The surface that this nanobody covered on a glyoxalase-like domain-containing protein from Micrococcales was assembled from helices, strands and loops. It presented a group of aromatic and aliphatic side chains, bordered by charged residues and by backbone groups available for hydrogen bonding.

Target sequence: MAYSFQVVIDSRDPHAQADWWAETLGWTVEPSDEDFIRRMIAEGYATEAETTTHHGVLVWASAQAICPPDQVGDRGRQRFLFQAVPEDKTVKNRVH

Starting nanobody: EVQLVESGGGLVQAGGSLRLSCAASGRIVSRFNMGWFRQAPGKERTFVARIEWGDGSPYYADSVKGRFTISRDNAKNTVYLQMNSLKPEDTAIYYCAAWRIIDLDTPFKYWGQGTQVTVSS

Here is the predicted structure of the unmutated complex.
Amino acid sequence: MAYSFQVVIDSRDPHAQADWWAETLGWTVEPSDEDFIRRMIAEGYATEAETTTHHGVLVWASAQAICPPDQVGDRGRQRFLFQAVPEDKTVKNRVH
Amino acid sequence: EVQLVESGGGLVQAGGSLRLSCAASGRIVSRFNMGWFRQAPGKERTFVARIEWGDGSPYYADSVKGRFTISRDNAKNTVYLQMNSLKPEDTAIYYCAAWRIIDLDTPFKYWGQGTQVTVSS
């Protein structure tokens, strides 16, 4: 079962944008799975440089997601996913 | 689906060099990290090196930094591991891997069959 929808948004600062849009829409920033992140690092699939701390929580540095608060954990939830991109131009900083 | 085929393993004396190759097939490899893991007899498989799909940044396990170099040939869809100054401790089956983490929490992983590297004293 897939999301009812997911919008992927290119962002220079995914965490700042996720915070702003969550507040604006009355949505929530999805809880981070810190144990999963640590496992990926321990097994060699990722490094600490690919992570950061945001509001005291270990998160992926390059992405964050938000959803309606009553849908947290639902496979079929509505979702915005903010992602940093390798190329970075002002024309690409708009919501798609 | 992704298929990975390793080659280039063999027997080499300590201090010698080998170059491993991993040929990848399938459309989805263009967005996958690729790299090498190794498994010595009786031990768990451990990370050796990776090259990221985006900017091609290499990363290495501490035990191989300065001796091994990972690279990618996009035209051949092939990843290489140049192994220099080999030590008996490098003896292992070397596995090519391709992986991607999607939606922040979902790992997709593919493995090759492995190629034996044996470093004699």
């Amino acid at each position: 079962m897939a999301y009812s929808f997911q919008v992927v948004i290119d962002s220079r600062d995914p965490h700042a944008q996720a915070d702003w849009w969550a507040e604006t829409l009355g949505w929530t920033v999805e809880p981070s799975d810190e144990d999963f992140i640590r496992r990926m690092i321990a097994e060699g699939y990722a490094t600490e440089a690919e992570t950061t701390t945001h509001h005291g929580v270990l998160v992926w540095a390059s992405a964050q997601a938000i959803c309606p608060p009553d849908q947290v954990g639902d496979r079929g939830r509505q979702r915005f996913l903010f992602q940093a991109v390798p190329e970075d131009k002002t024309v690409k900083n708009r919501v798609h | 689906e992704v298929q990975l085929v390793e080659s280039g393993g063999g027997l080499v004396q300590a201090g010698g060099s080998l170059r491993l190759s991993c040929a990848a097939s399938g459309r989805i490899v263009s967005r996958f990290n690729m790299g090498w893991f190794r498994q010595a007899p009786g031990k768990e498989r451990t990370f050796v090196a990776r090259i990221e799909w985006g900017d091609g940044s290499p990363y290495y396990a501490d035990s191989v930094k300065g001796r091994f170099t990972i690279s990618r040939d996009n035209a051949k869809n092939t990843v290489y591991l140049q192994m220099n100054s080999l030590k008996p401790e490098d003896t292992a089956i070397y596995y090519c891997a391709a992986w991607r983490i999607i939606d922040l929490d979902t790992p997709f992983k593919y493995w090759g069959q492995g190629t034996q590297v044996t470093v004699s004293s």

Nothing was measured; all structures and effects on binding were predicted by a model. Residues are numbered sequentially along each chain, not by an antibody scheme.

At the outset, binder residues F37, W99, K109 and W111 surrounded target Y45. From CDR3, I101 and P107 met the target's helical F36, L104 lay against target W60, and D103 paired with target R79. Each mutant was built from the best design so far, the parent sequence, and compared with it.

Versus the parent sequence, R50I/D103E was predicted to be a far weaker binder. In CDR2, R50 had hydrogen-bonded to the backbone of target G44 and Y45 and formed a salt bridge with target E50. Isoleucine could do neither, while glutamate lengthened the side chain facing target R79. The mutant could not be placed reliably, and either mutation may have been responsible.

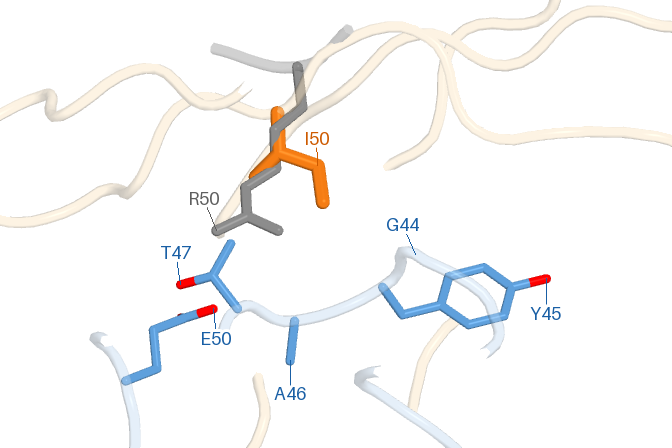
R50I beside target G44, Y45 and E50, with the old side chain gray, the new one orange and target residues blue. These views use one predicted model apiece and draw its polar contacts as dashes; the description keeps to bonds found in a majority of the models.

For R50Y/I101T, the computed comparison with the parent came out far worse. Tyrosine removed the charge at position 50, and threonine put a smaller, polar group where I101 had nestled among target F36, M40 and W60. Both were plausible costs, but no dependable complex emerged to distinguish them.

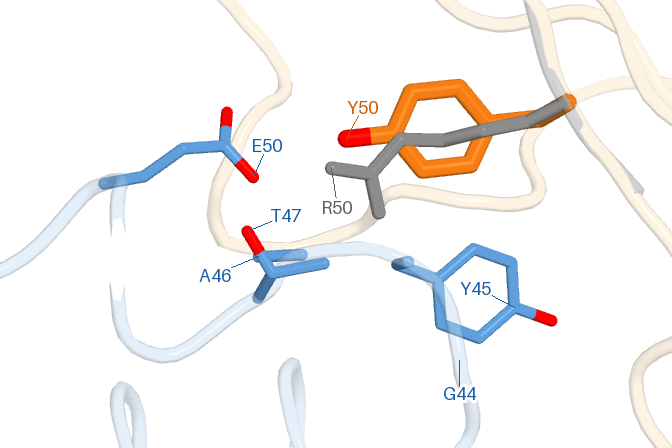
R50Y laid onto the parent's pose, near target G44, Y45 and E50.

According to the prediction, Y59S/K109R bound better than the parent. Serine in CDR2 gave up most of the tyrosine's contact with target T47. Arginine in CDR3 stayed against target Y45 but lacked the lysine's salt bridge to target E43, and binder R50 lost its bridge to target E50. These losses did not explain the gain. Both mutations were carried forward.

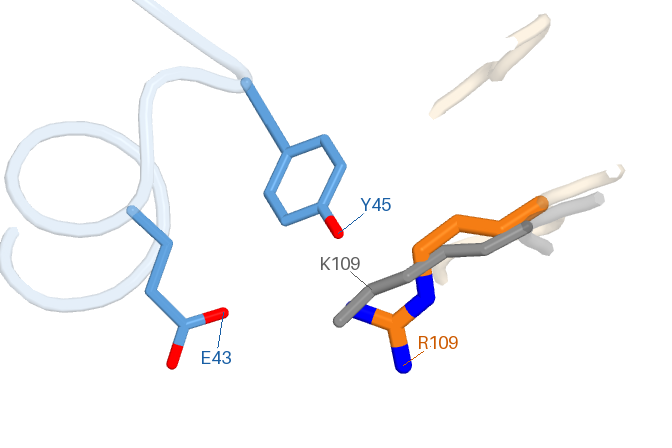
K109R with target E43 and Y45.

Against the target, P107R/R109W performed far worse in the model than the new parent. A charged side chain replaced the proline beside target F36, and a bulky indole replaced the arginine on target Y45. Misplaced charge or crowding could have been the cause, although the binding geometry remained uncertain.

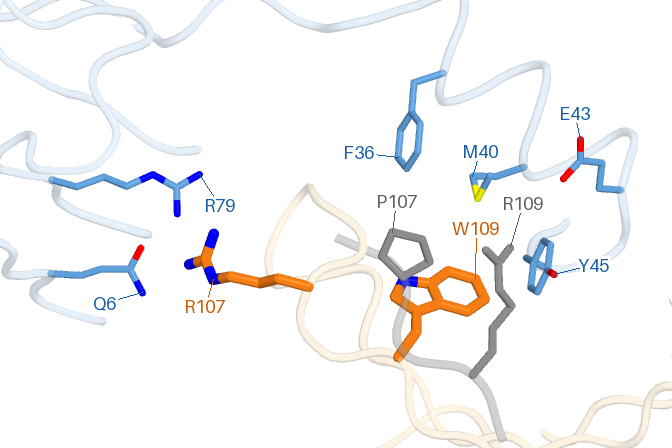
P107R/R109W with target F36, M40, E43 and Y45.

Modelling G54R suggested essentially unchanged binding. This CDR2 glycine had made no lasting contact, whereas arginine reached the backbone of target A84. A peripheral hydrogen bond may do little more than replace one to water, and the parent was retained.

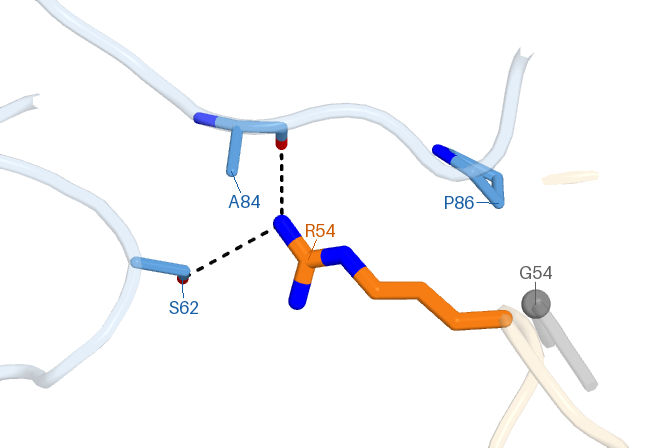
G54R with target S62, A84 and P86.

Predicted affinity fell steeply following R50Y/I101D, and no reliable pose was found. The mutations removed the arginine bonded to the backbone of target G44 and introduced a carboxylate at the position facing target F36, M40 and W60. Burying a charge there would probably be costly, but its effect was not isolated.

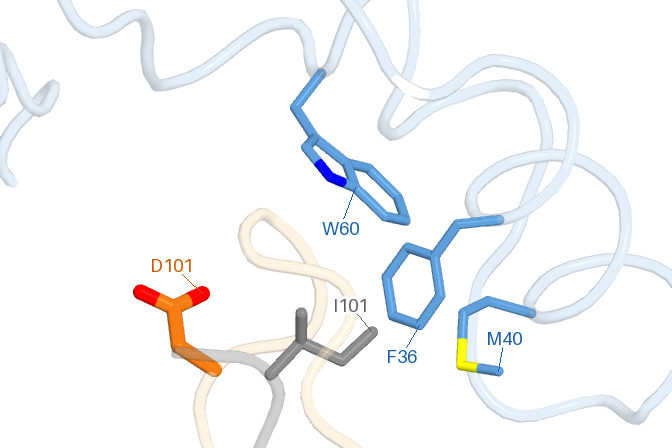
I101D laid onto the parent's pose, near target F36, M40 and W60.

Compared with the parent sequence, E52Q/L104R was expected to be much the weaker binder. Glutamine removed a negative charge close to target E50, seemingly a benefit. However, L104 had fitted among target W60, A63, Q64 and L81; arginine instead paired with target D33, touched F36 and approached the like charge of R39. The nanobody shifted, and its D103 lost hydrogen bonds to target Q6 and R79, suggesting that the leucine had helped position the loop.

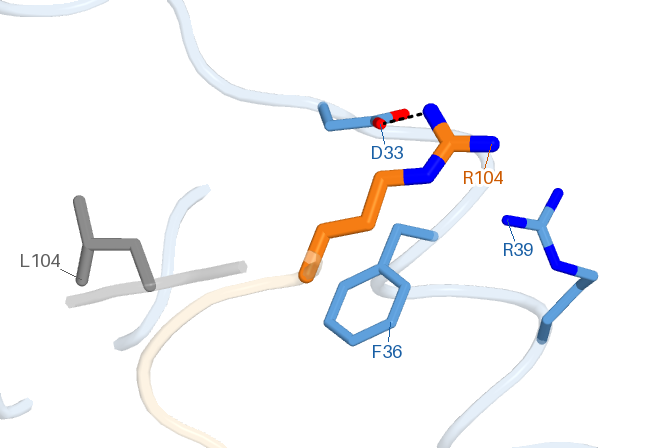
L104R with target D33, F36 and R39, the parent laid onto the new pose.

The calculation placed D103N/D105E below the parent. Asparagine preserved the hydrogen bond to target Q6 and the backbone bond to target R79, but gave up the salt bridge and the aspartate's contacts with target Y3. Position 105 only grazed the target with either acid, so the losses at 103 were the likelier, though unproven, explanation.

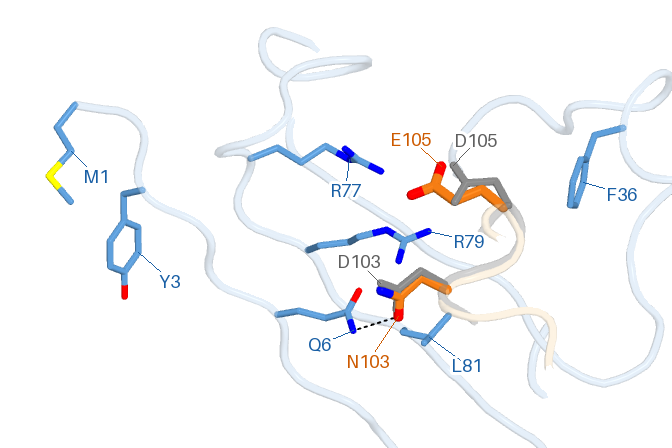
D103N/D105E with target Y3, Q6, F36, R77 and R79.

The model indicated that D105M bound worse than the parent. Methionine, like aspartate, merely brushed target F36, so its hydrophobicity bought no new packing. Elsewhere, binder D103 lost its hydrogen bond to target Q6 while binder R109 gained one to target Y45, an exchange that did not clearly account for the decline.

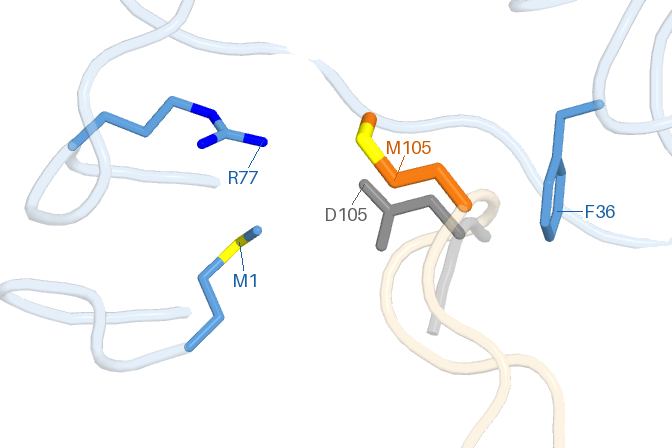
D105M with target M1, F36 and R77.

In predicted binding, W99F/D103N performed worse than the parent sequence. Phenylalanine still lay against target Y45 but had no indole NH to donate to its backbone. Asparagine again forfeited the charge pair with target R79 and the contacts with target Y3. Both mutants containing D103N had thus declined, which pointed toward a preference for aspartate.

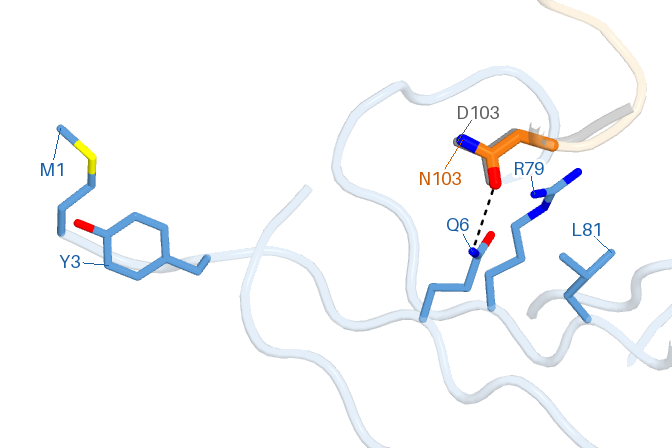
D103N with target Y3, Q6 and R79.

Evaluation of D103E/L104V suggested far poorer binding, without a trustworthy pose. Both mutations conserved chemical character, but one lengthened the acid facing target R79 and the other shortened the side chain reaching target W60 and L81. This segment of CDR3 therefore appeared sensitive to shape as well as chemistry.

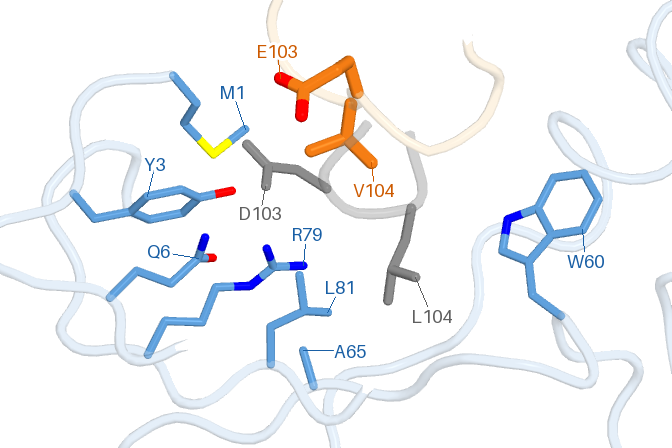
D103E/L104V laid onto the parent's pose, near target Y3, W60, R79 and L81.

With the parent as reference, computed affinity dropped sharply after D103T/D105E. Threonine kept only the backbone hydrogen bond to target R79, and glutamate made only glancing contacts. Binder L104 and R50 also lost their bonds to target W60 and G44, respectively, despite some gains elsewhere. Since D103N/D105E had suffered less, branched threonine seemed a poorer substitute than asparagine, which preserves the shape of aspartate.

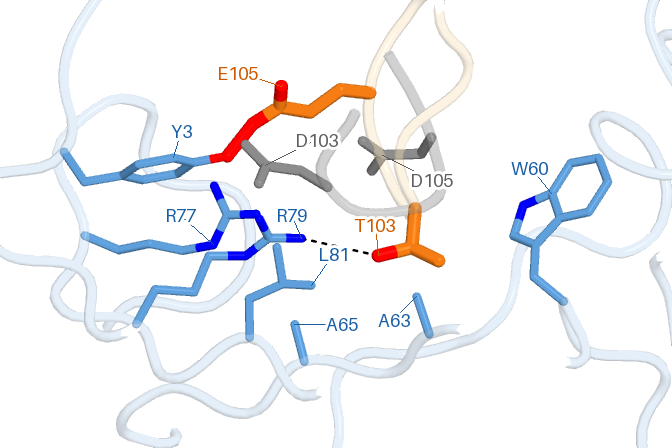
D103T/D105E with target Y3, W60, R77 and R79, the parent laid onto the new pose.

Relative to the parent sequence, P107Y/F108E was predicted to be the stronger binder. Proline had contacted only target F36, whereas tyrosine spanned F36, M40 and Y45. Binder R109 gained a hydrogen bond to target Y45, and binder D103 lost one to target Q6. Position 108 had no persistent contact before or after, so broader packing at 107 was the more evident explanation, although the two were not separated. Both mutations entered the parent.

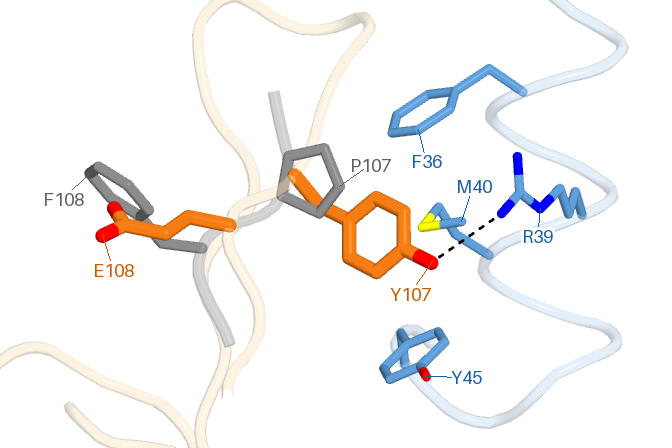
P107Y/F108E with target F36, R39, M40 and Y45.

G54R, made in this updated parent, was computed to be about equivalent to it. The arginine now only skimmed target S62, A84 and P86, apparently too lightly to matter, and glycine was kept.

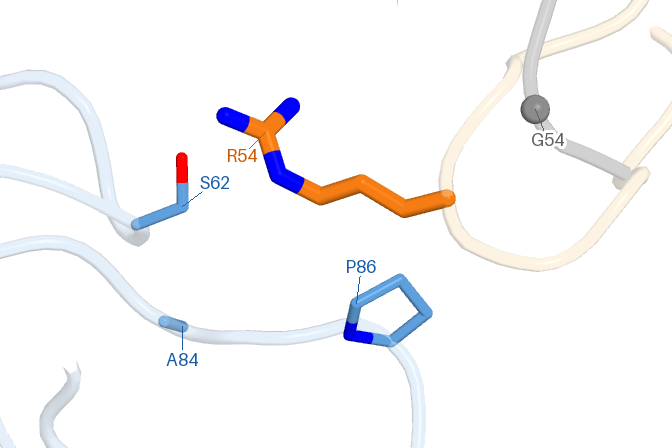
G54R near target S62, A84 and P86.

By the model's estimate, Y107L bound better than the parent. Leucine engaged the same target residues, F36, M40 and Y45, so the contacts alone did not explain the improvement. A compact aliphatic side chain may have fitted this nonpolar patch more comfortably than a rigid ring bearing a hydroxyl. The mutation was adopted.

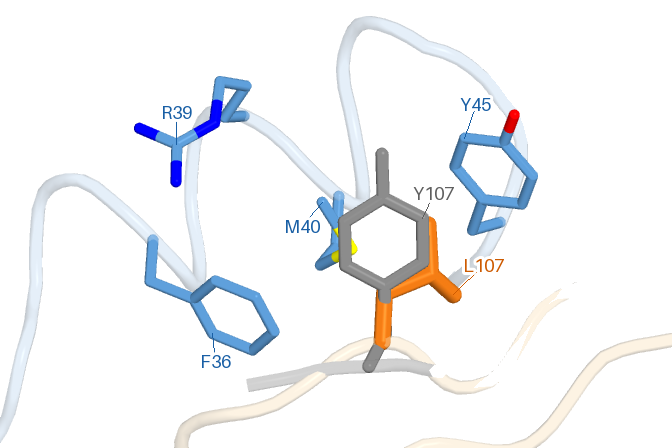
Y107L with target F36, R39, M40 and Y45.

D103V/L107F fared far worse in the prediction than the leucine-bearing parent. Phenylalanine retained the packing partners of L107. Valine, by contrast, simply rested against target R79, without the salt bridge, the backbone hydrogen bond or the contacts with target Y3. The loss of this polar network was the probable cause, although ring bulk at 107 may have contributed.

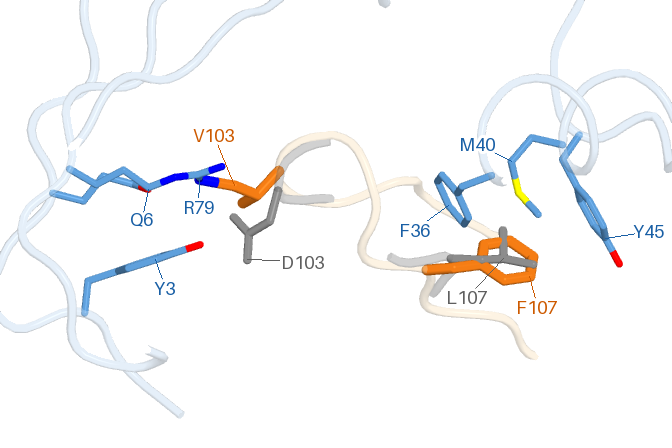
D103V/L107F with target Y3, F36, M40, Y45 and R79.

Calculations on W53S/W99F suggested little change in binding. Neither residue at CDR2 position 53 engaged the target consistently. F99 again kept its packing against target Y45 while losing the backbone hydrogen bond, and binder R50 gained contact with the same tyrosine. That bond thus appeared dispensable, strengthening the suspicion that D103N had weakened W99F/D103N. The parent stayed unchanged.

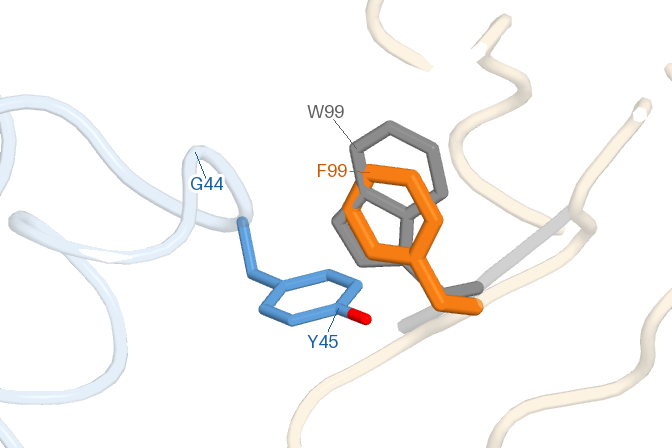
W99F with target G44 and Y45.

Modelled affinity decreased greatly following W99A/L104R. Alanine hardly reached target Y45. Arginine kept the backbone bond to target W60 but abandoned the leucine's packing, pairing with target E30 close to the positive R77 and R79. The nanobody moved, separating its I101 from target M40 and loosening its D103 from target Y3 and R79. New polar contacts apparently could not replace the lost hydrophobic ones.

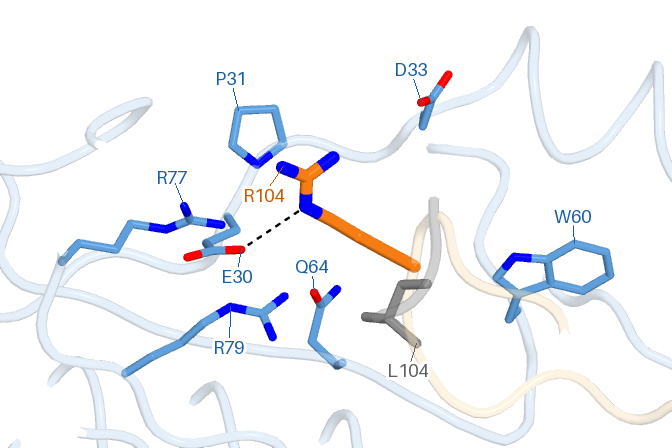
L104R with target E30, W60, R77 and R79.

Versus the parent sequence, N33S/R109T was predicted to be about as good a binder. Serine in CDR1 lost a marginal contact with target Y45, and threonine surrendered the arginine's hydrogen bond and most of its packing with that residue. The binder's aromatic side chains may have sufficed to hold the tyrosine. Neither mutation was kept.

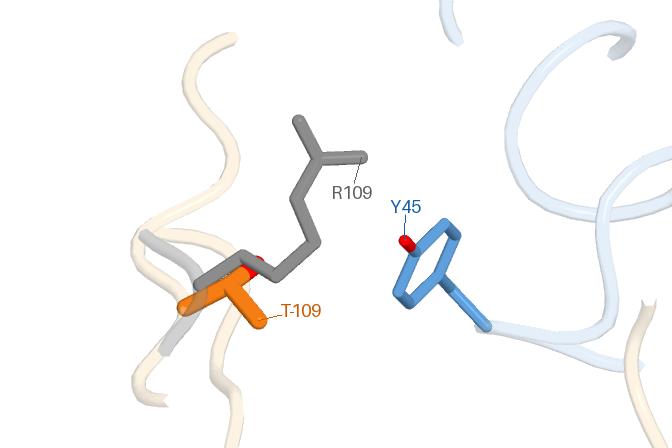
R109T with target Y45.

The best design overall was the one produced by Y107L. It differed from the start by Y59S/P107L/F108E/K109R and was predicted to bind far better, with a confidently modelled interface.

Final nanobody: EVQLVESGGGLVQAGGSLRLSCAASGRIVSRFNMGWFRQAPGKERTFVARIEWGDGSPSYADSVKGRFTISRDNAKNTVYLQMNSLKPEDTAIYYCAAWRIIDLDTLERYWGQGTQVTVSS

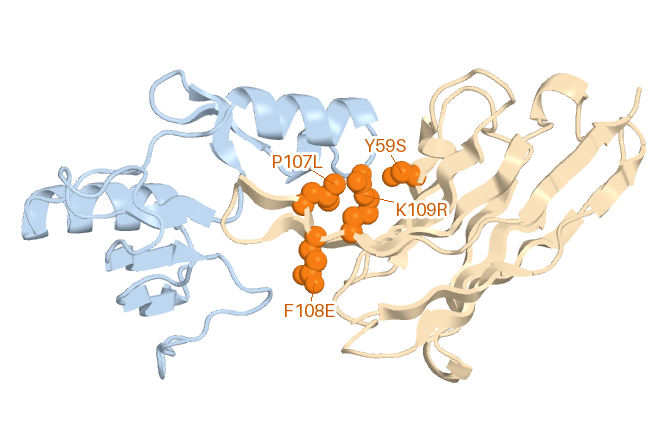
The final complex, with the target pale blue, the binder pale orange and the side chains that differ from the start as orange spheres.

Taken together, the predictions favored a CDR3 that combined fitted hydrophobic side chains with a precise polar anchor. Binder I101 covered target F36, M40 and W60, and binder L104 sat among target W60, A63, Q64 and L81. At binder position 107, leucine was preferred to tyrosine for spanning target F36, M40 and Y45. The anchor was D103, a short acid directed at target R79 and Y3; every mutant that replaced it fared worse, although each also carried a second mutation.

Around target Y45, the favored designs kept the binder's aromatic F37, W99 and W111, with phenylalanine apparently tolerated at 99, while binder F47 and R50 held target G44. Binder positions 33, 53, 54 and 109 accepted some changes without benefit. The predictions argued against methionine at 105 and, on the evidence of paired mutations, against replacing R50 or D103, shrinking 99 to alanine or 104 to valine, making 101 polar, or placing charge at 104 or 107.